The surface this binder covered was a run of strands, one of them rich in glycine, with a helix alongside. It belongs to alanine--tRNA ligase from Bacillus sp. THAF10. All structures and changes in binding described here were computed, and none was measured.

Target: MLLNAPQEKLSEAVASLLEQNKAQVKYLKEAQQKLLLLEASELAGQKEVIQNKVVIRKIFANRTMSELQTVARALVSMDASFNMVLISETDNKLQFVLARGAESPLNMKDIASEILPAINGKGGGNPSFAQGGGEGSANELMEKIVSLL

Starting binder, 78 residues: GEELVREVRGSFARHRRQIAALTGPARRKARRLYRKLERALERYVDAGGEDEDLYWDASTAFLNLEYHLDQALKAQAQ

Predicted starting complex, target first:
Amino acid sequence: MLLNAPQEKLSEAVASLLEQNKAQVKYLKEAQQKLLLLEASELAGQKEVIQNKVVIRKIFANRTMSELQTVARALVSMDASFNMVLISETDNKLQFVLARGAESPLNMKDIASEILPAINGKGGGNPSFAQGGGEGSANELMEKIVSLL
Amino acid sequence: GEELVREVRGSFARHRRQIAALTGPARRKARRLYRKLERALERYVDAGGEDEDLYWDASTAFLNLEYHLDQALKAQAQ
């Protein structure tokens, strides 16, 4: 069957390139995940004590909500007493994650509800993990959140 | 974006197993939250995956289901 030989070889070459691309994308995602976990470990070393609570806070530039959530989950897994306040600023848009370990008395849903009007924002969550987005100054948002801890 | 959809869809099998492990009112609430999540994600996807309000609706529904499942399974194990 001479009619299909070139097409079959080309199709096999395309399939091989797609598999190589899939493998490289997987490798890049795994590397990005490892970098986020290393960043979480560094942030844990920058913990502060505020009103007798262990707080980890950071303002990032141009971070996705997924990246903030990954860092927050990693930090929660390190110590049940941790409280996290993570904000990302992209142009004039803000995104935040508030999270806490099981031993923290804070209610992150309540704190998020208090701050969302100030940034004309939307979000939600639960007592241990809340998130949202809006507009405004990341520094002003951070100060407001810290005042409610 | 595509990250939220992938994460939520990748969790559905685990969610179904966790709901099946629950009994009584806790299972009934988990089923309601699961359906709310499915509808919120569908609306987000149908709108093109870039609507910010729909993003927050789906992301919040996901967090609410996960929180309920965690708390209900812990309570049931005691």

The binder's third helix made most of the contacts. Its Y55 and W56 lay against target M65, S59 hydrogen-bonded to target Q131, L63 rested on target F129 and Q131, and Y67 covered target N126 and P127. Each round mutated the parent, the best design so far.

In round 1, N64Y was predicted to be detrimental to binding. Binder N64 had only grazed target G125, and the tyrosine variant could not be placed reliably. A ring may be too bulky so near the target's backbone.

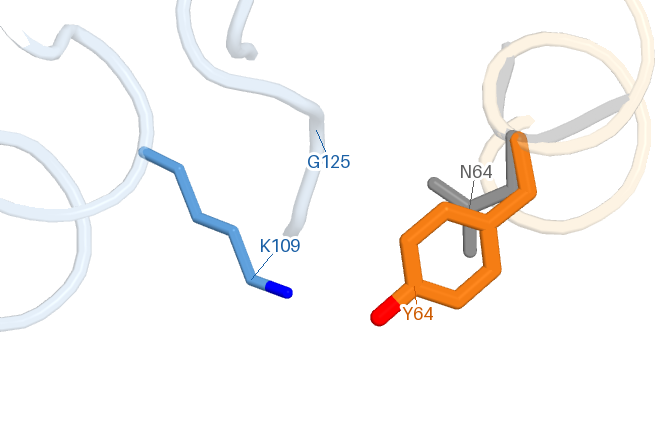
N64Y beside target K109 and G125, with the old side chain gray, the new one orange and target residues blue. Throughout, dashed lines are the polar contacts of just the one model drawn; the description keeps to bonds found in a majority of the models.

Round 2 combined Y55P, D57S and S59A, and predicted binding was weaker than the parent's. Binder D57 had no lasting partner, but the other mutations removed the ring against target M65 and the hydroxyl bonded to target Q131. Proline also disrupts helices, so the uncertain docking had several possible causes.

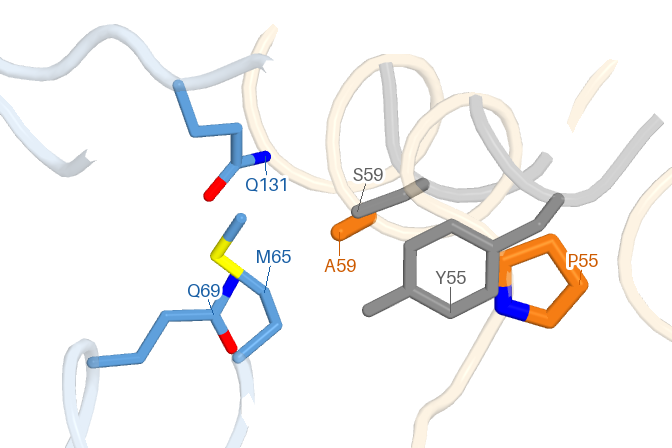
S59A and Y55P with target M65, Q69 and Q131.

Y55L, L63K and N64A, placed in the parent in round 3, shifted predicted binding unfavorably. No dependable complex emerged. Shrinking the side chain on target M65 or putting a charge against target F129 could each have hurt.

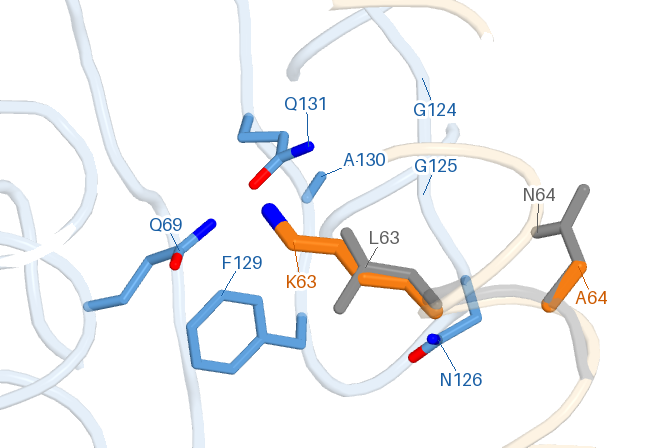
L63K and N64A near target G125, F129 and Q131.

D53L, in round 4, was detrimental in the model and left the binder's position unsettled. Binder D53 had sat just within reach of target K122, and leucine could offer that lysine no opposite charge.

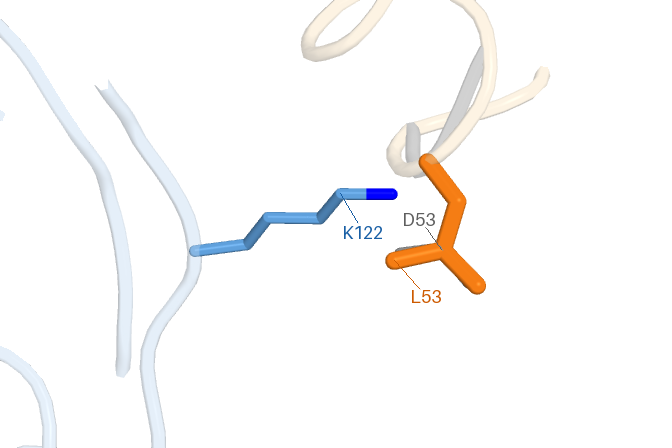
D53L beside target K122.

The D53Q variant of round 5 was also expected to bind more weakly than the parent, again with uncertain placement. Since glutamine is polar but uncharged, the pair of results suggested that the negative charge itself mattered.

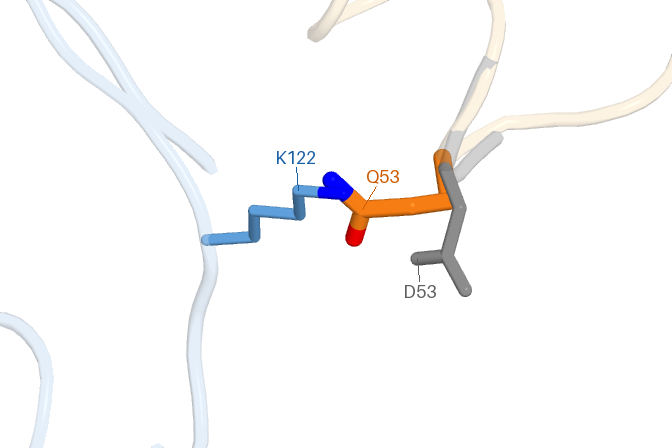
D53Q beside target K122.

In round 6, S59T moved computed binding in the unfavorable direction. Threonine kept the hydroxyl that had reached target Q131, yet gave no trustworthy complex. Its extra methyl may have crowded the site.

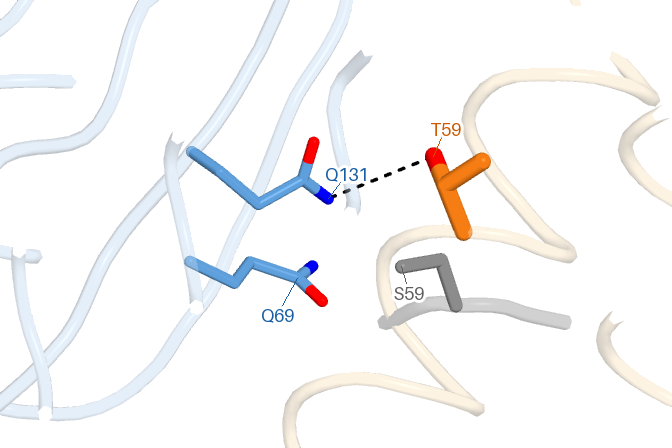
S59T with target Q69 and Q131.

Y67T, in round 7, was predicted to be highly beneficial. Threonine kept the contact with target N126 and gave up P127. Meanwhile binder L63 reached target A130, and binder N64 and Q71 formed hydrogen bonds to target N126 and S128, respectively. Removing the ring probably let this end of the helix settle closer. This variant became the parent.

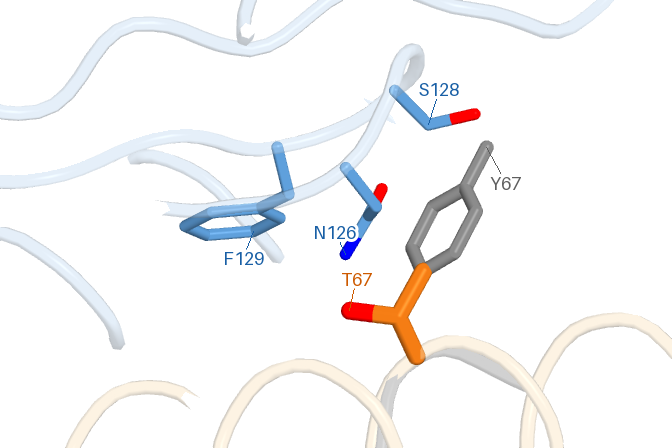
Y67T with target N126, S128 and F129.

Round 8 tested L63N, Q71L and K74T, and modelled binding was far weaker than the parent's. Binder N63 still met target F129 and Q131 but lost A130, L71 could not bond to target S128, and position 74 stayed out of contact. The binder shifted, breaking the bond from its S59 to target Q131 and losing contacts with target G124 and G133. Polar and nonpolar groups may each have landed where the other was needed.

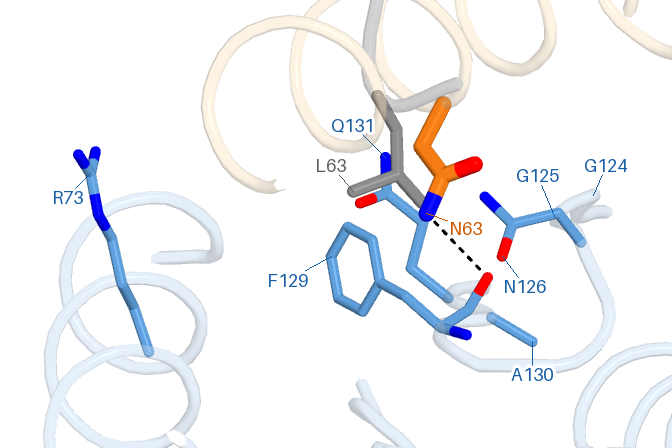
L63N near target F129, A130 and Q131.

Adding W56Y, T60H and T67S in round 9 shifted predicted binding sharply for the worse, with no reliable docking. Binder W56 had stretched from target M65 across the strands, T60 had lain on target G124, and T67 on target N126. Histidine may have been too large over the glycine, though its effect was not isolated.

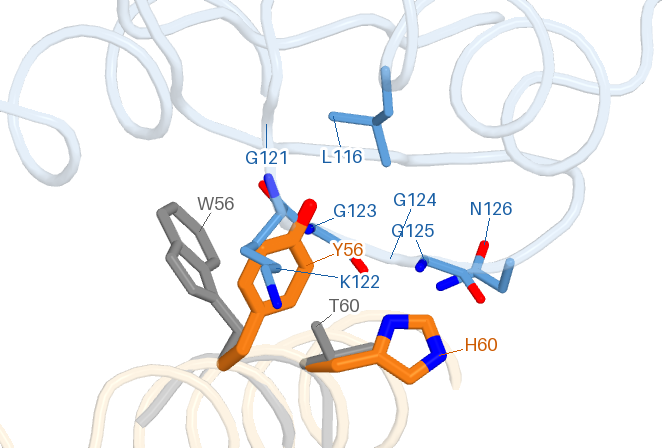
W56Y and T60H along target G121 to N126.

In round 10, R31E, W56V and T67D together were computed to be beneficial. Binder position 31, in the second helix, touched the target neither before nor after. V56 kept only target M65 from the tryptophan's broad footprint, while D67 stayed on target N126 and added a salt bridge to target K109.

The binder moved, giving up its contact with target A130 and its hydrogen bonds to N126 and S128. In exchange, binder E52 lay against target T64 and hydrogen-bonded to Q95 and the backbone of M65. In this arrangement binder D53 paired with target K93, and binder D57 with target K122. The smaller valine may have allowed these acids to engage, but no mutation could be credited alone. All three were carried forward.

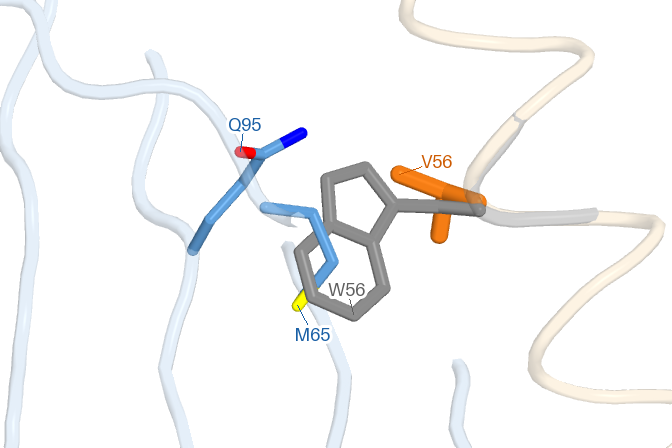
W56V with target M65 and Q95.

The E52T variant of round 11 had far weaker predicted binding than its parent and no well-defined position. Threonine was probably too short to reach both target Q95 and the M65 backbone as the glutamate had.

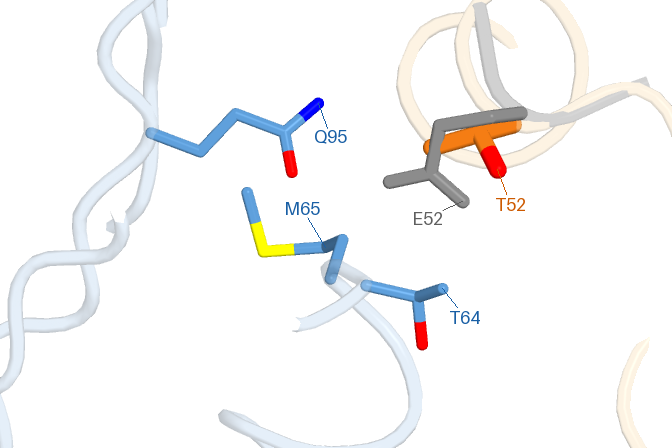
E52T with target T64, M65 and Q95.

E52H, V56S and L63Y, introduced in round 12, shifted modelled binding very unfavorably. They replaced the glutamate's hydrogen-bonding group, put a polar residue against target M65, and enlarged the side chain on target G125, F129 and Q131. Any of these might explain why docking became unreliable.

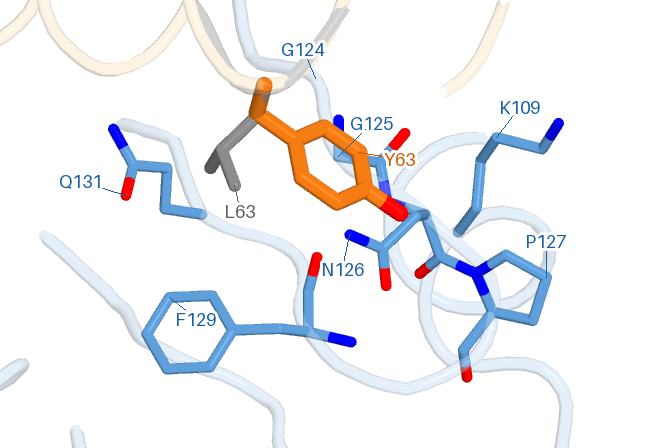
L63Y near target G125, F129 and Q131.

Round 13 brought D53Q, V56W and D57E, a set predicted to be strongly detrimental. It removed the charge facing target K93 and lengthened the acid facing target K122, and no convincing complex formed. Tryptophan had been accommodated beside target M65 earlier, but perhaps no longer fitted the shifted arrangement.

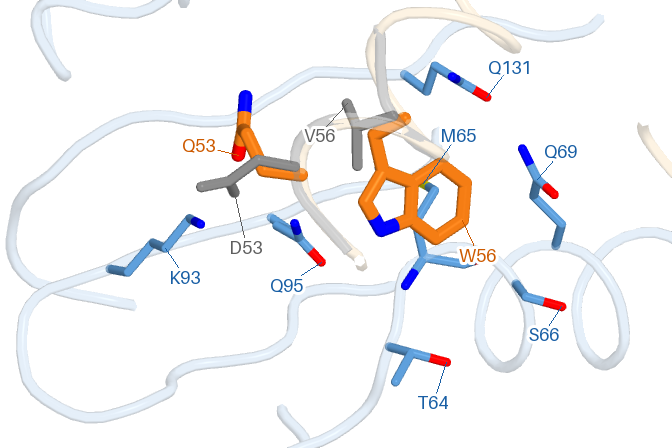
V56W and D53Q near target M65, K93 and Q95.

Round 14 assessed R6A, G49M and D53E, and expected binding was stronger than the parent's. Binder positions 6, in the first helix, and 49, in a loop, had no persistent target contact before or after. E53 kept the salt bridge to target K93. The contacts therefore did not explain the gain. This variant became the parent.

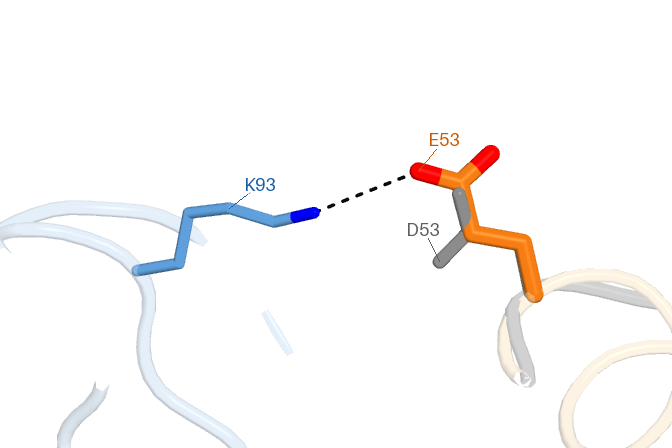
D53E with target K93.

In round 15, E3F, E53I and L63I caused a large unfavorable shift in predicted binding. F3, in the binder's first helix, leaned on target K29, which the glutamate had only brushed. However, I53 lost target K93, and I63 kept only target F129. As the binder moved, its E52 left target T64 and the M65 backbone, and its D57 left target K122. The added contact apparently could not offset these losses.

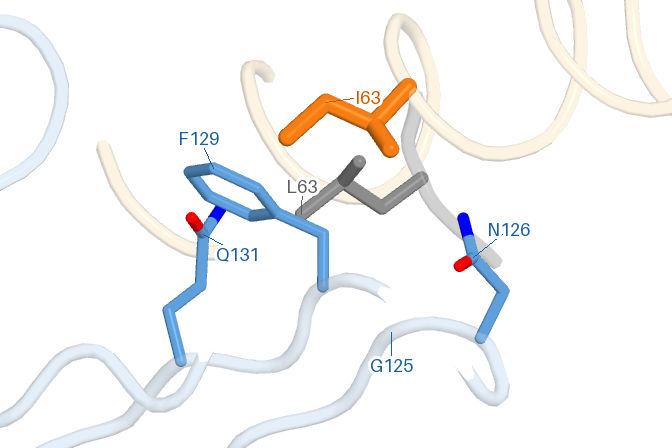
L63I with target G125, F129 and Q131.

E52A, E53Y and Q71W, in round 16, were very detrimental by prediction, leaving the complex ill-defined. Binder Q71 had been only marginally near target K109, so the likelier cause was removal of the acids serving target M65, Q95 and K93.

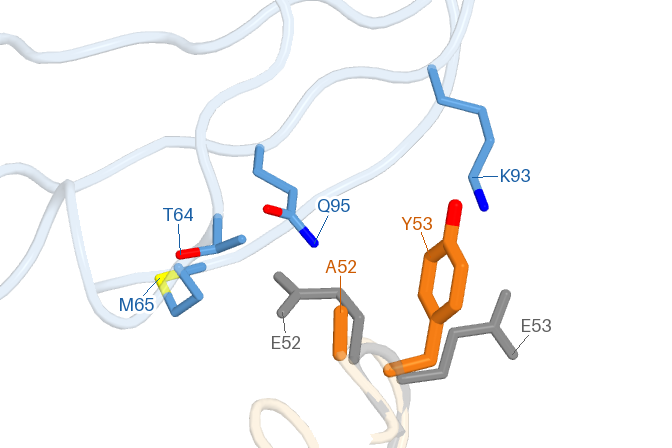
E52A and E53Y with target T64, M65, K93 and Q95.

The round 17 variant carried S59N, L63Y and D67W, and its computed binding was far weaker than the parent's. Larger side chains replaced the serine at target Q131, the leucine at target F129 and the aspartate at target K109. Crowding and the lost charge could both account for its uncertain placement.

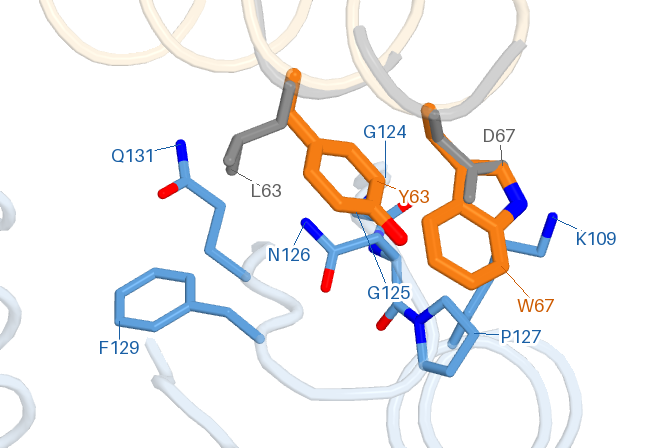
L63Y and D67W near target K109, N126, F129 and Q131.

The best design overall came from round 14. It differed from the start by R6A, R31E, G49M, D53E, W56V and Y67D, and was predicted to bind far better, through a confidently modelled interface.

Final binder: GEELVAEVRGSFARHRRQIAALTGPARRKAERLYRKLERALERYVDAGMEDEELYVDASTAFLNLEDHLDQALKAQAQ

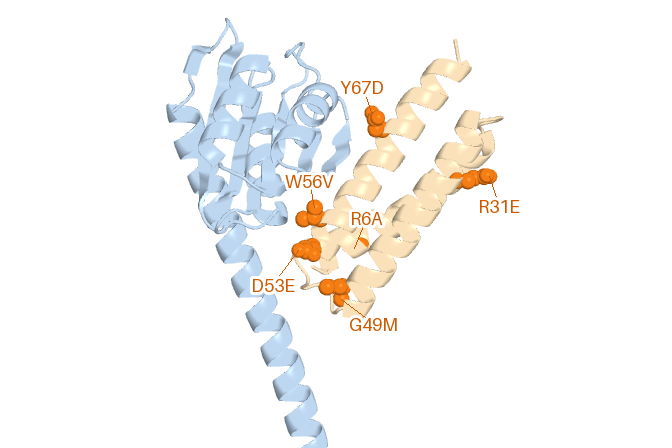
The final complex, with the target pale blue, the binder pale orange and side chains that differ from the start as orange spheres.

For this target, the predictions favored a helix with acids along its contact surface. Binder E52 accepted hydrogen bonds from target Q95 and the M65 backbone, while acids at binder 53, 57 and 67 met target K93, K122 and K109. Nonpolar contacts came from binder Y55 and V56 on target M65, with Y55 also bonding to target Q69, and from binder L63 on target F129. Compact polar residues suited the strands, with binder S59 and T60 bonding to target Q131 and binder N64 to the backbone of target G125.

The predictions argued against shortening binder E52, removing the charge at 53, or adding bulk at 59, 64 or 67. Replacing binder L63, or putting a ring at 60 or back at 56, also accompanied poorer predicted binding, although those mutations were only tested alongside others.